Engineer: The target is the phage tail assembly protein of Methylobacterium tardum: MSGGVEITLDHPIESDGVTHNVITVRPPTAEDFRRARRGNFTRYARGMALAAIVTGCSRDVLRKMEEADAAKVDDFLLRHSA

The starting nanobody is: QVQLQESGGGLVQAGGSLRLSCAASGSIFLFVSMGWYRQAPGKQRELVAVITDGGTKYADSVKGRFTISRDNAKNTVYLQMDSLRPEDTAVYYCNAEAQGVRRITYWGQGTQVTVSS

Predicted starting complex, target first:
Amino acid sequence: MSGGVEITLDHPIESDGVTHNVITVRPPTAEDFRRARRGNFTRYARGMALAAIVTGCSRDVLRKMEEADAAKVDDFLLRHSA
Amino acid sequence: QVQLQESGGGLVQAGGSLRLSCAASGSIFLFVSMGWYRQAPGKQRELVAVITDGGTKYADSVKGRFTISRDNAKNTVYLQMDSLRPEDTAVYYCNAEAQGVRRITYWGQGTQVTVSS
């Protein structure tokens, strides 16, 4: 993906029999922001929804991230505004 | 990384007014809340006002005198402080909480407000 980065997880995640060692995060588009708002009425839900959209990861995978790995994703999201 | 920059502090006489500003250097899409805390010498930092999508909340000591507001287009939160008292003298800190995969808390460097009698 153009403009995306690969984030190597310090703590790999297992979900549904699949091990995740690397997560690709792409810059959010205007459509991604709209999708994140749809059906997500709190800012807590919207943040997780946006993360799921731009990583392609399930919320289960994202919730299992160790704090330092989650911070890498969150830092990327905060730098990329609409 | 997001940075919070306060401005608008200074010296003012009792009964006067000041307006503090806090500009965020990044997208506020992930921000759950923005607000103001203050810390007087020898005291603990205390909540002054907070704004969320669900509304505003104020410390009892400032209700009716202070008003928090937000300009989303400018990624900026304001604190209008009216009817200032000497006991409002403190360093005022901007605070924001963001939620992506995890919760992240940001603090500004603070701006001094001094209210002379």
């Amino acid at each position: 993906m153009s403009g995306g980065v690969e984030i190597t997880l310090d703590h790999p995640i297992e979900s549904d029999g699949v091990t995740h060692n690397v997560i690709t995060v792409r810059p959010p588009t205007a459509e991604d922001f709209r999708r994140a708002r749809r059906g997500n009425f709190t800012r807590y839900a919207r943040g997780m929804a946006l993360a799921a959209i731009v990583t392609g990861c399930s919320r289960d995978v994202l919730r299992k991230m160790e704090e330092a790995d989650a911070a890498k994703v969150d830092d990327f999201l905060l730098r990329h505004s609409a | 990384q997001v940075q919070l920059q306060e401005s608008g502090g200074g010296l003012v006489q009792a009964g006067g007014s000041l307006r503090l500003s806090c500009a965020a250097s990044g997208s506020i899409f992930l921000f759950v809340s923005m607000g103001w805390y203050r810390q007087a010498p020898g005291k603990q930092r205390e909540l002054v006002a907070v704004i969320t999508d669900g509304g505003t909340k104020y410390a009892d000591s400032v209700k009716g005198r202070f008003t928090i507001s937000r300009d989303n287009a400018k990624n900026t939160v304001y604190l209008q402080m009216d009817s200032l008292r000497p006991e409002d003298t403190a360093v005022y800190y901007c605070n924001a909480e963001a939620q992506g995969v995890r919760r992240i808390t940001y603090w500004g460097q603070g701006t001094q407000v001094t209210v002379s009698s």

Analyst: All structures and binding effects here are computed rather than measured.

Engineer: The first round makes the binder swaps Leu30→Tyr, Gly100→Ile and Thr105→Pro. In CDR1, Leu30 rests on target Leu77 and Leu78. In CDR3, Gly100 grazes target Gly47, Met48 and Asp74, while Thr105 has no steady partner. What happens?

Analyst: Predicted affinity increases, and this becomes the working design. Tyr30 meets target Gly47, Leu50 and Leu78 and hydrogen-bonds to Ser81, while Ile100 lies against target Gly47, Asp74 and Leu78. The larger side chains probably bury more nonpolar surface, though no swap is isolated.

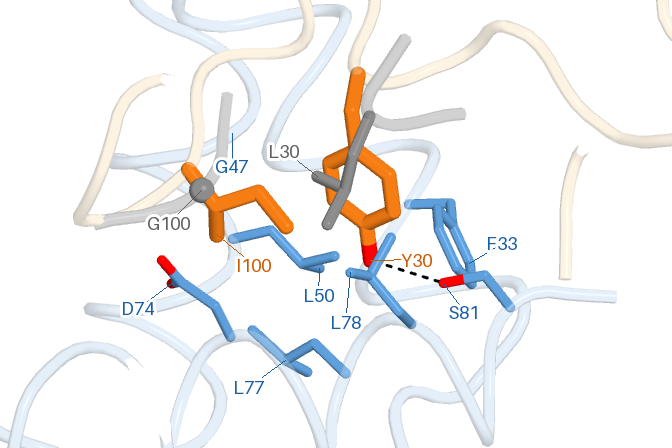
Leu30→Tyr and Gly100→Ile, old side chains gray and new orange, with target Leu50, Leu78 and Ser81 in blue. Throughout, dashed lines are the polar contacts of just the one model drawn; only those that persist from model to model count as bonds in the text.

Engineer: What about Ile28→Thr and Tyr30→Ser? Ile28 only brushes target Arg43, and Tyr30 holds those new contacts.

Analyst: A predicted loss, so neither stays. Thr28 hydrogen-bonds to the backbone of target Ser81, but Ser30 meets only target Arg43, and binder Phe29 loses target Arg37 and Arg46. Removing the ring may rearrange CDR1.

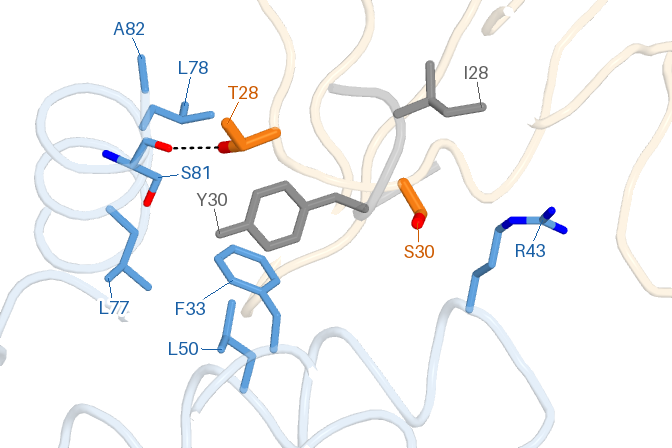
Tyr30→Ser and Ile28→Thr, with target Arg43, Leu78 and Ser81.

Engineer: Next are Ile28→Asp and Phe29→Leu. Phe29 nestles among target Phe33, Arg37, Arg46 and Leu50.

Analyst: Predicted affinity decreases sharply, and both are dropped. The binder cannot be placed reliably, so its contacts are unknown. Leucine may fill that site less well than a flat ring.

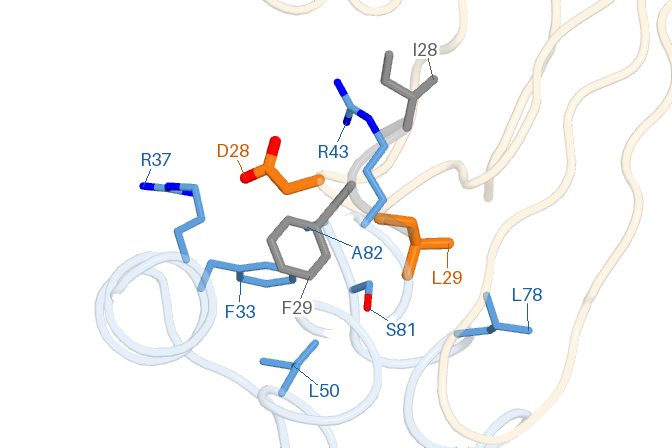
Phe29→Leu and Ile28→Asp, with target Phe33, Arg37 and Leu50.

Engineer: And Ser27→Phe with Ile100→His? Ser27 has no lasting contact, while Ile100 touches target Gly47, Asp74 and Leu78.

Analyst: A large predicted loss leaves the working design unchanged. No dependable arrangement emerges. Histidine's polar ring may suit the leucine surface poorly, though Phe27 could contribute.

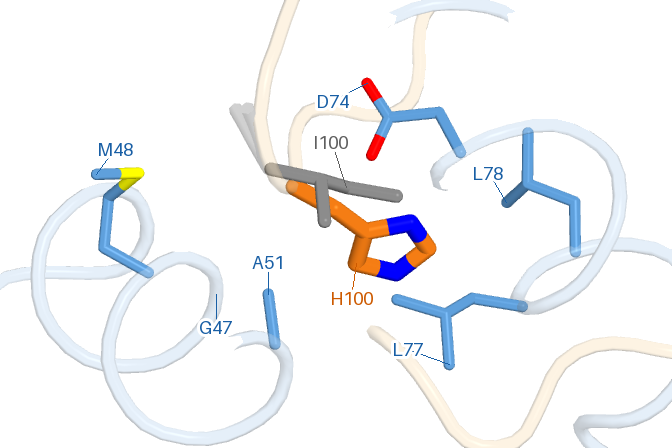
Ile100→His, with target Gly47, Asp74 and Leu78.

Engineer: What of Phe31→Val, Ile100→Val and Ile104→Val? Phe31 skims target Arg43, and both isoleucines touch target Asp74.

Analyst: Predicted affinity is about the same, and the swaps are not kept. Val100 contacts target Asp74, Leu77 and Leu78, and Val104 reaches that same Leu78. Valine apparently preserves enough branched, nonpolar surface.

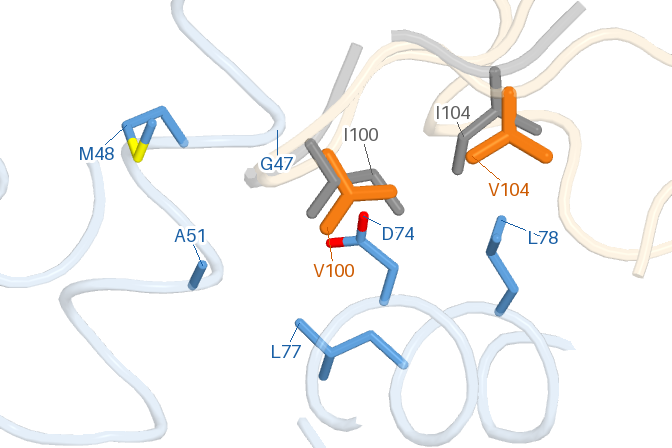
Ile100→Val and Ile104→Val, with target Asp74, Leu77 and Leu78.

Engineer: Now Phe29→Tyr, Val32→Phe and Asp53→His. Phe29 sits by target Phe33, Val32 touches target Tyr44, and Asp53 in CDR2 hydrogen-bonds to the backbone of target Arg43.

Analyst: The modelled interface deteriorates greatly, so all are discarded. The binder shifts, Tyr29 and His53 have no stable partners, and Phe32 meets target Arg43. Added bulk or the lost negative charge might displace the loops.

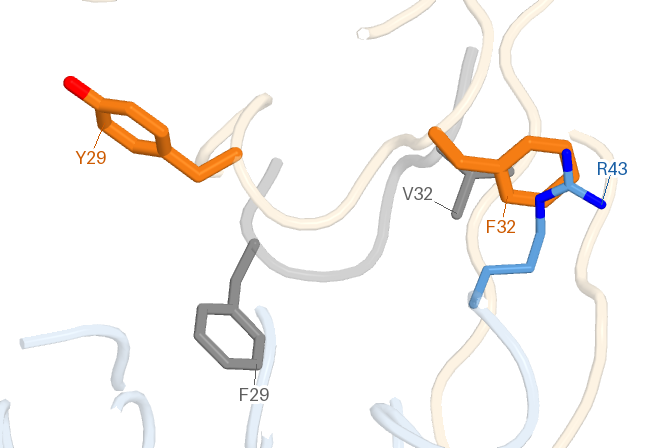
Phe29→Tyr and Val32→Phe, with target Arg43 and the old binder laid onto the new pose.

Engineer: How about Ile100→Thr and Arg102→Lys? Ile100 leans on target Leu78, and Arg102 forms salt bridges with target Glu67, Asp74 and Asp75.

Analyst: Predicted affinity is far lower, and neither is retained. The placement is uncertain. Threonine adds polarity beside a leucine, while lysine keeps the charge but may bridge several carboxylates less well than arginine.

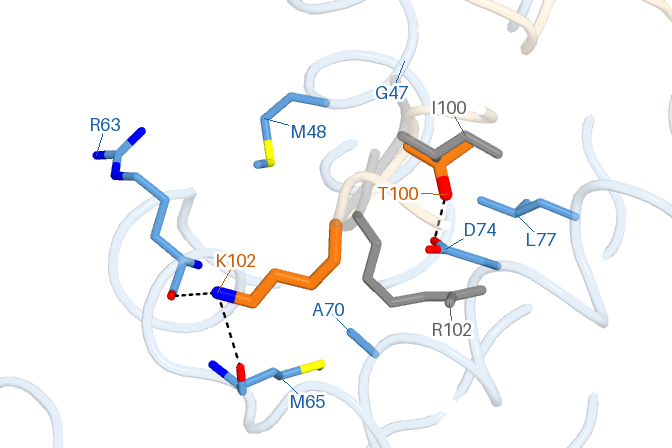
Arg102→Lys and Ile100→Thr, with target Ala70, Asp74 and Leu77.

Engineer: And Asp53→Tyr with Ile100→Lys? Asp53 contacts target Arg43, and Ile100 adjoins target Asp74 and Leu78.

Analyst: The predicted loss is large, so the working design stands. With no trustworthy pose, I can only suggest that burying lysine is costly, even near an aspartate, or that target Arg43 misses its acidic partner.

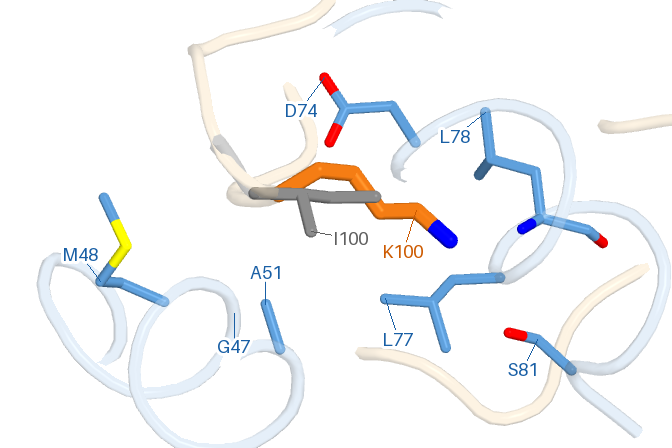
Ile100→Lys laid onto the earlier design's pose, with target Asp74, Leu77 and Leu78.

Engineer: This round pairs Ser27→Ala with Phe31→Ile. Ser27 lacks a steady contact, and Phe31 hardly reaches target Arg43.

Analyst: The modelled interface improves, and both join the working design. Ala27 settles against target Leu78 and Ser81, while Ile31 remains marginal. Binder Gln1 gains a backbone hydrogen bond to target Leu78, and binder Ile100 reaches target Leu77. Alanine may suit this nonpolar edge, though either swap could be responsible.

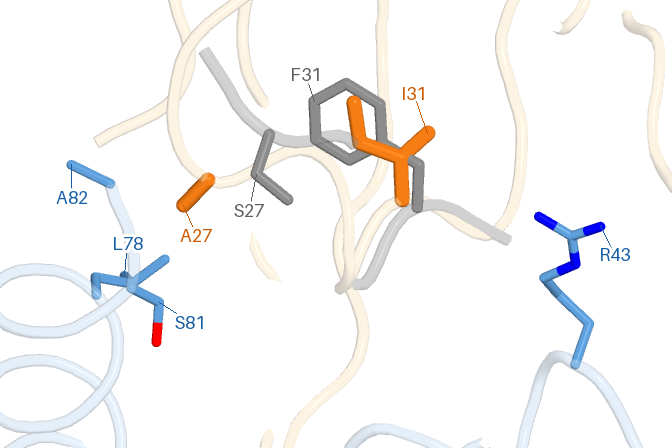
Ser27→Ala and Phe31→Ile, with target Arg43, Leu78 and Ser81.

Engineer: What about Tyr30→Gly and Val32→Ile? Tyr30 spans target Gly47, Leu50, Leu78 and Ser81, and Val32 meets target Arg43 and Tyr44.

Analyst: Predicted affinity decreases steeply, and both are set aside. Ile32 keeps the same partners, but Gly30 holds none. Losing tyrosine's packing and hydrogen bond is the likelier cause.

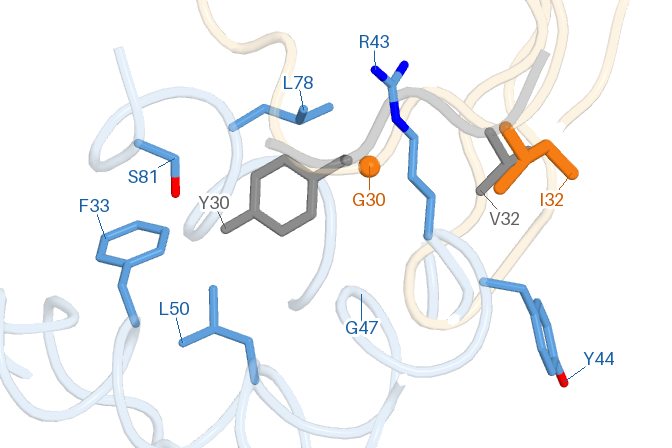
Tyr30→Gly and Val32→Ile, with target Tyr44, Leu50 and Ser81.

Engineer: Next come Val101→Ile and Ile104→Met. Val101 touches target Leu62, Ala70 and Asp74, and Ile104 only that aspartate.

Analyst: Predicted affinity is higher, and both carry forward. Ile101 contacts target Leu62, Ala70 and Val73, keeping the backbone hydrogen bond to Asp74. Met104 adds target Leu78. Fuller nonpolar packing may outweigh the salt bridge lost between binder Arg102 and target Glu67.

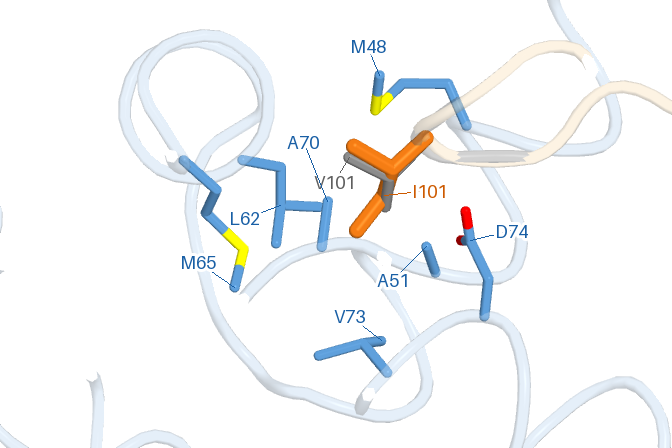
Val101→Ile, with target Leu62, Ala70 and Val73.

Engineer: And Asp53→Ser, Arg102→Asn and Tyr106→His? Asp53 pairs with target Arg43, Arg102 with target Asp74 and Asp75, and Tyr106 grazes target Leu78.

Analyst: A large predicted loss, so none stays. The binder has no reliable position, plausibly because neutral side chains remove salt bridges at two sites.

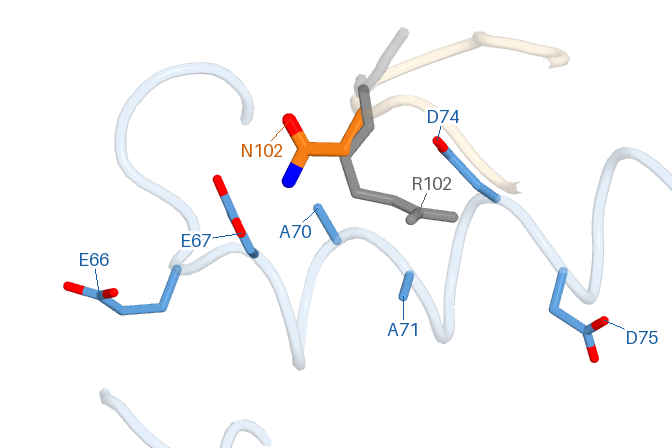
Arg102→Asn, with target Glu67, Asp74 and Asp75.

Engineer: Now Phe29→Tyr, Ile100→Leu and Tyr106→Met. Phe29 occupies the site by target Phe33, Ile100 covers target Asp74, Leu77 and Leu78, and Tyr106 is peripheral.

Analyst: Predicted affinity is much lower, and the working design holds. Tyr29 and Leu100 keep their neighbors, and Met106 has none. Position 29's backbone hydrogen bond to target Arg46 goes, as does binder Arg102's bridge to target Asp75. These modest changes don't explain so large a loss.

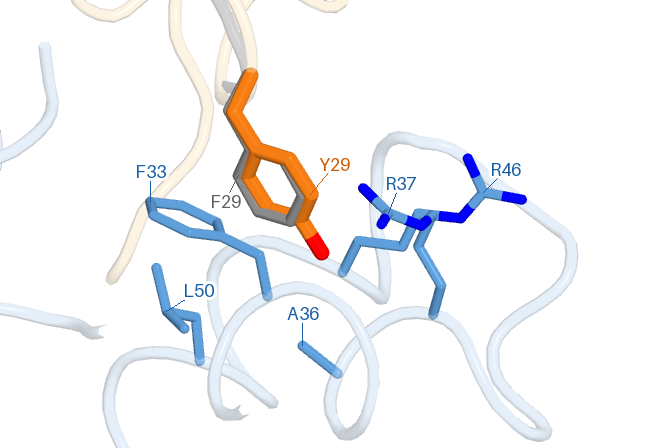
Phe29→Tyr, with target Phe33, Arg37, Arg46 and Leu50.

Engineer: What of Ile31→Trp, Gln99→Met and Met104→His? Ile31 brushes target Arg43, Gln99 skims target Tyr44 and Gly47, and Met104 rests on target Asp74 and Leu78.

Analyst: The modelled interface deteriorates severely, and all are dropped. Trp31 reaches target Leu78, Met99 meets target Arg43 and Tyr44, and His104 hydrogen-bonds to target Asp74. However, binder positions 1, 27 and 104 lose their contacts with Leu78, perhaps partly through crowding by tryptophan.

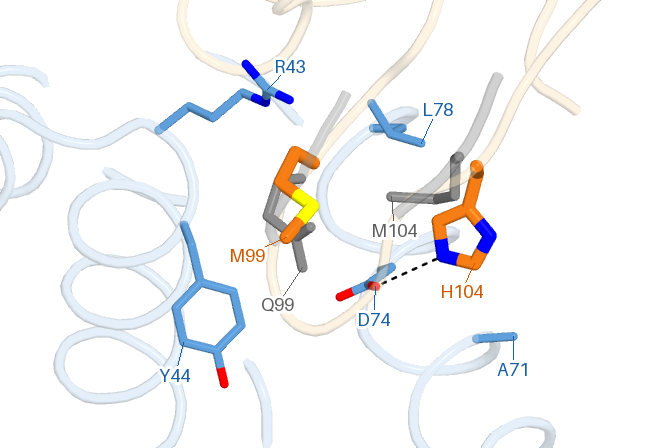
Met104→His and Gln99→Met, with target Tyr44, Asp74 and Leu78.

Engineer: How about Tyr30→Val, Gln99→Trp and Ile100→Ser? Tyr30 and Ile100 share target Leu77 and Leu78, while Gln99 scarcely meets target Tyr44.

Analyst: Predicted affinity decreases greatly, and none is adopted. No convincing pose appears. Shrinking both residues probably uncovers those leucines, and tryptophan may not fit.

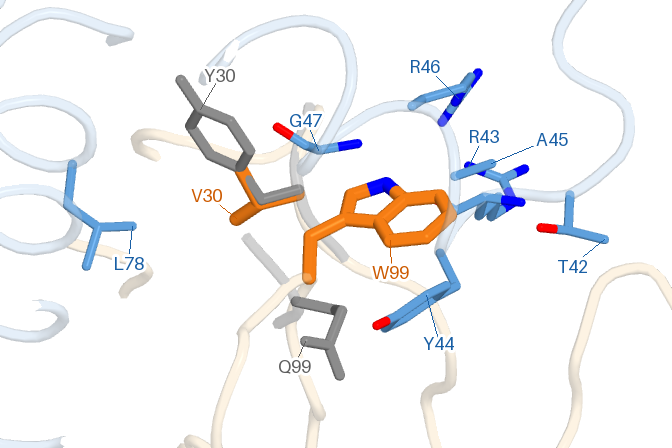
Tyr30→Val and Gln99→Trp laid onto the earlier design's pose, with target Tyr44, Gly47 and Leu78.

Engineer: And Phe29→Met with Ile100→Arg? Phe29 lies against target Phe33 and Leu50, and Ile100 against target Leu77 and Leu78.

Analyst: A heavy predicted loss rules the pair out. The contacts are unresolved, but methionine lacks the ring's shape, and arginine likely puts charge against nonpolar surface.

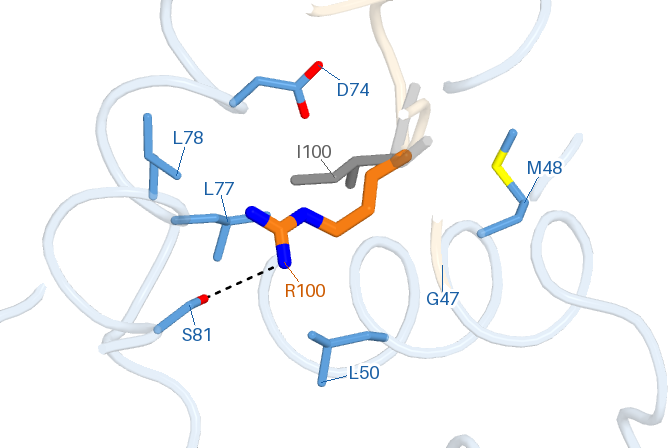
Ile100→Arg, with target Asp74, Leu77 and Leu78.

Engineer: What about Ile31→Tyr and Arg102→Glu? Ile31 lightly touches target Arg43, and Arg102 bridges target Asp74 and Asp75.

Analyst: Predicted affinity is far lower, and neither is kept. The binder's position is unclear, though the acidic patch would be expected to repel glutamate.

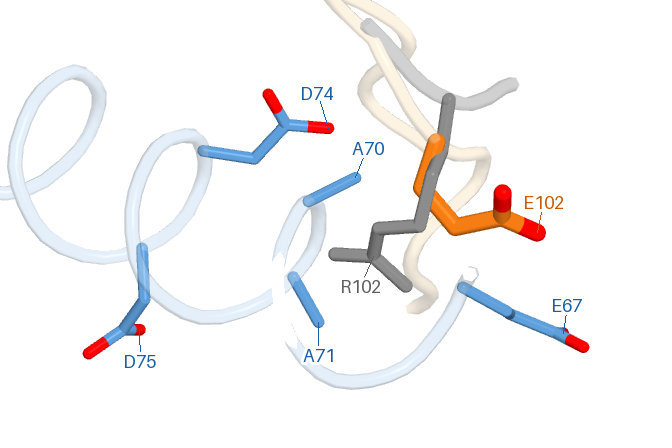
Arg102→Glu, with target Glu67, Asp74 and Asp75.

Engineer: Which design comes out best?

Analyst: The working design from round eleven, with far higher predicted affinity than the start. It carries Ser27→Ala, Leu30→Tyr, Phe31→Ile, Gly100→Ile, Val101→Ile, Ile104→Met and Thr105→Pro: QVQLQESGGGLVQAGGSLRLSCAASGAIFYIVSMGWYRQAPGKQRELVAVITDGGTKYADSVKGRFTISRDNAKNTVYLQMDSLRPEDTAVYYCNAEAQIIRRMPYWGQGTQVTVSS

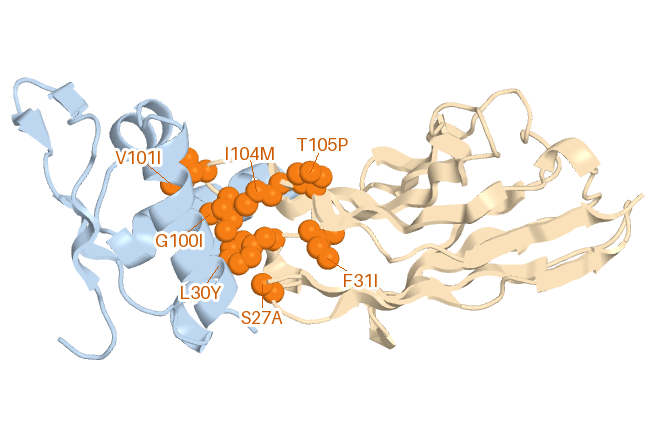
The final complex, target pale blue and binder pale orange, with side chains that differ from the start as orange spheres.

Engineer: So what does this target want from a binder?

Analyst: The predictions favor covering target Leu77 and Leu78 with binder Tyr30 and a branched, nonpolar isoleucine or valine at 100, supported by Ala27 and Met104. They favor Phe29 beside target Phe33 and Leu50, and Ile101 against target Leu62 and Val73. Complementary charges complete the interface, with binder Asp53 at target Arg43 and binder Arg102 at target Asp74 and Asp75.

They disfavor replacing binder Phe29, Asp53 or Arg102, shrinking Tyr30, putting tryptophan or tyrosine at 31, and placing polar residues, charges or even leucine at 100. Every round combines swaps, so each single-position preference remains an inference.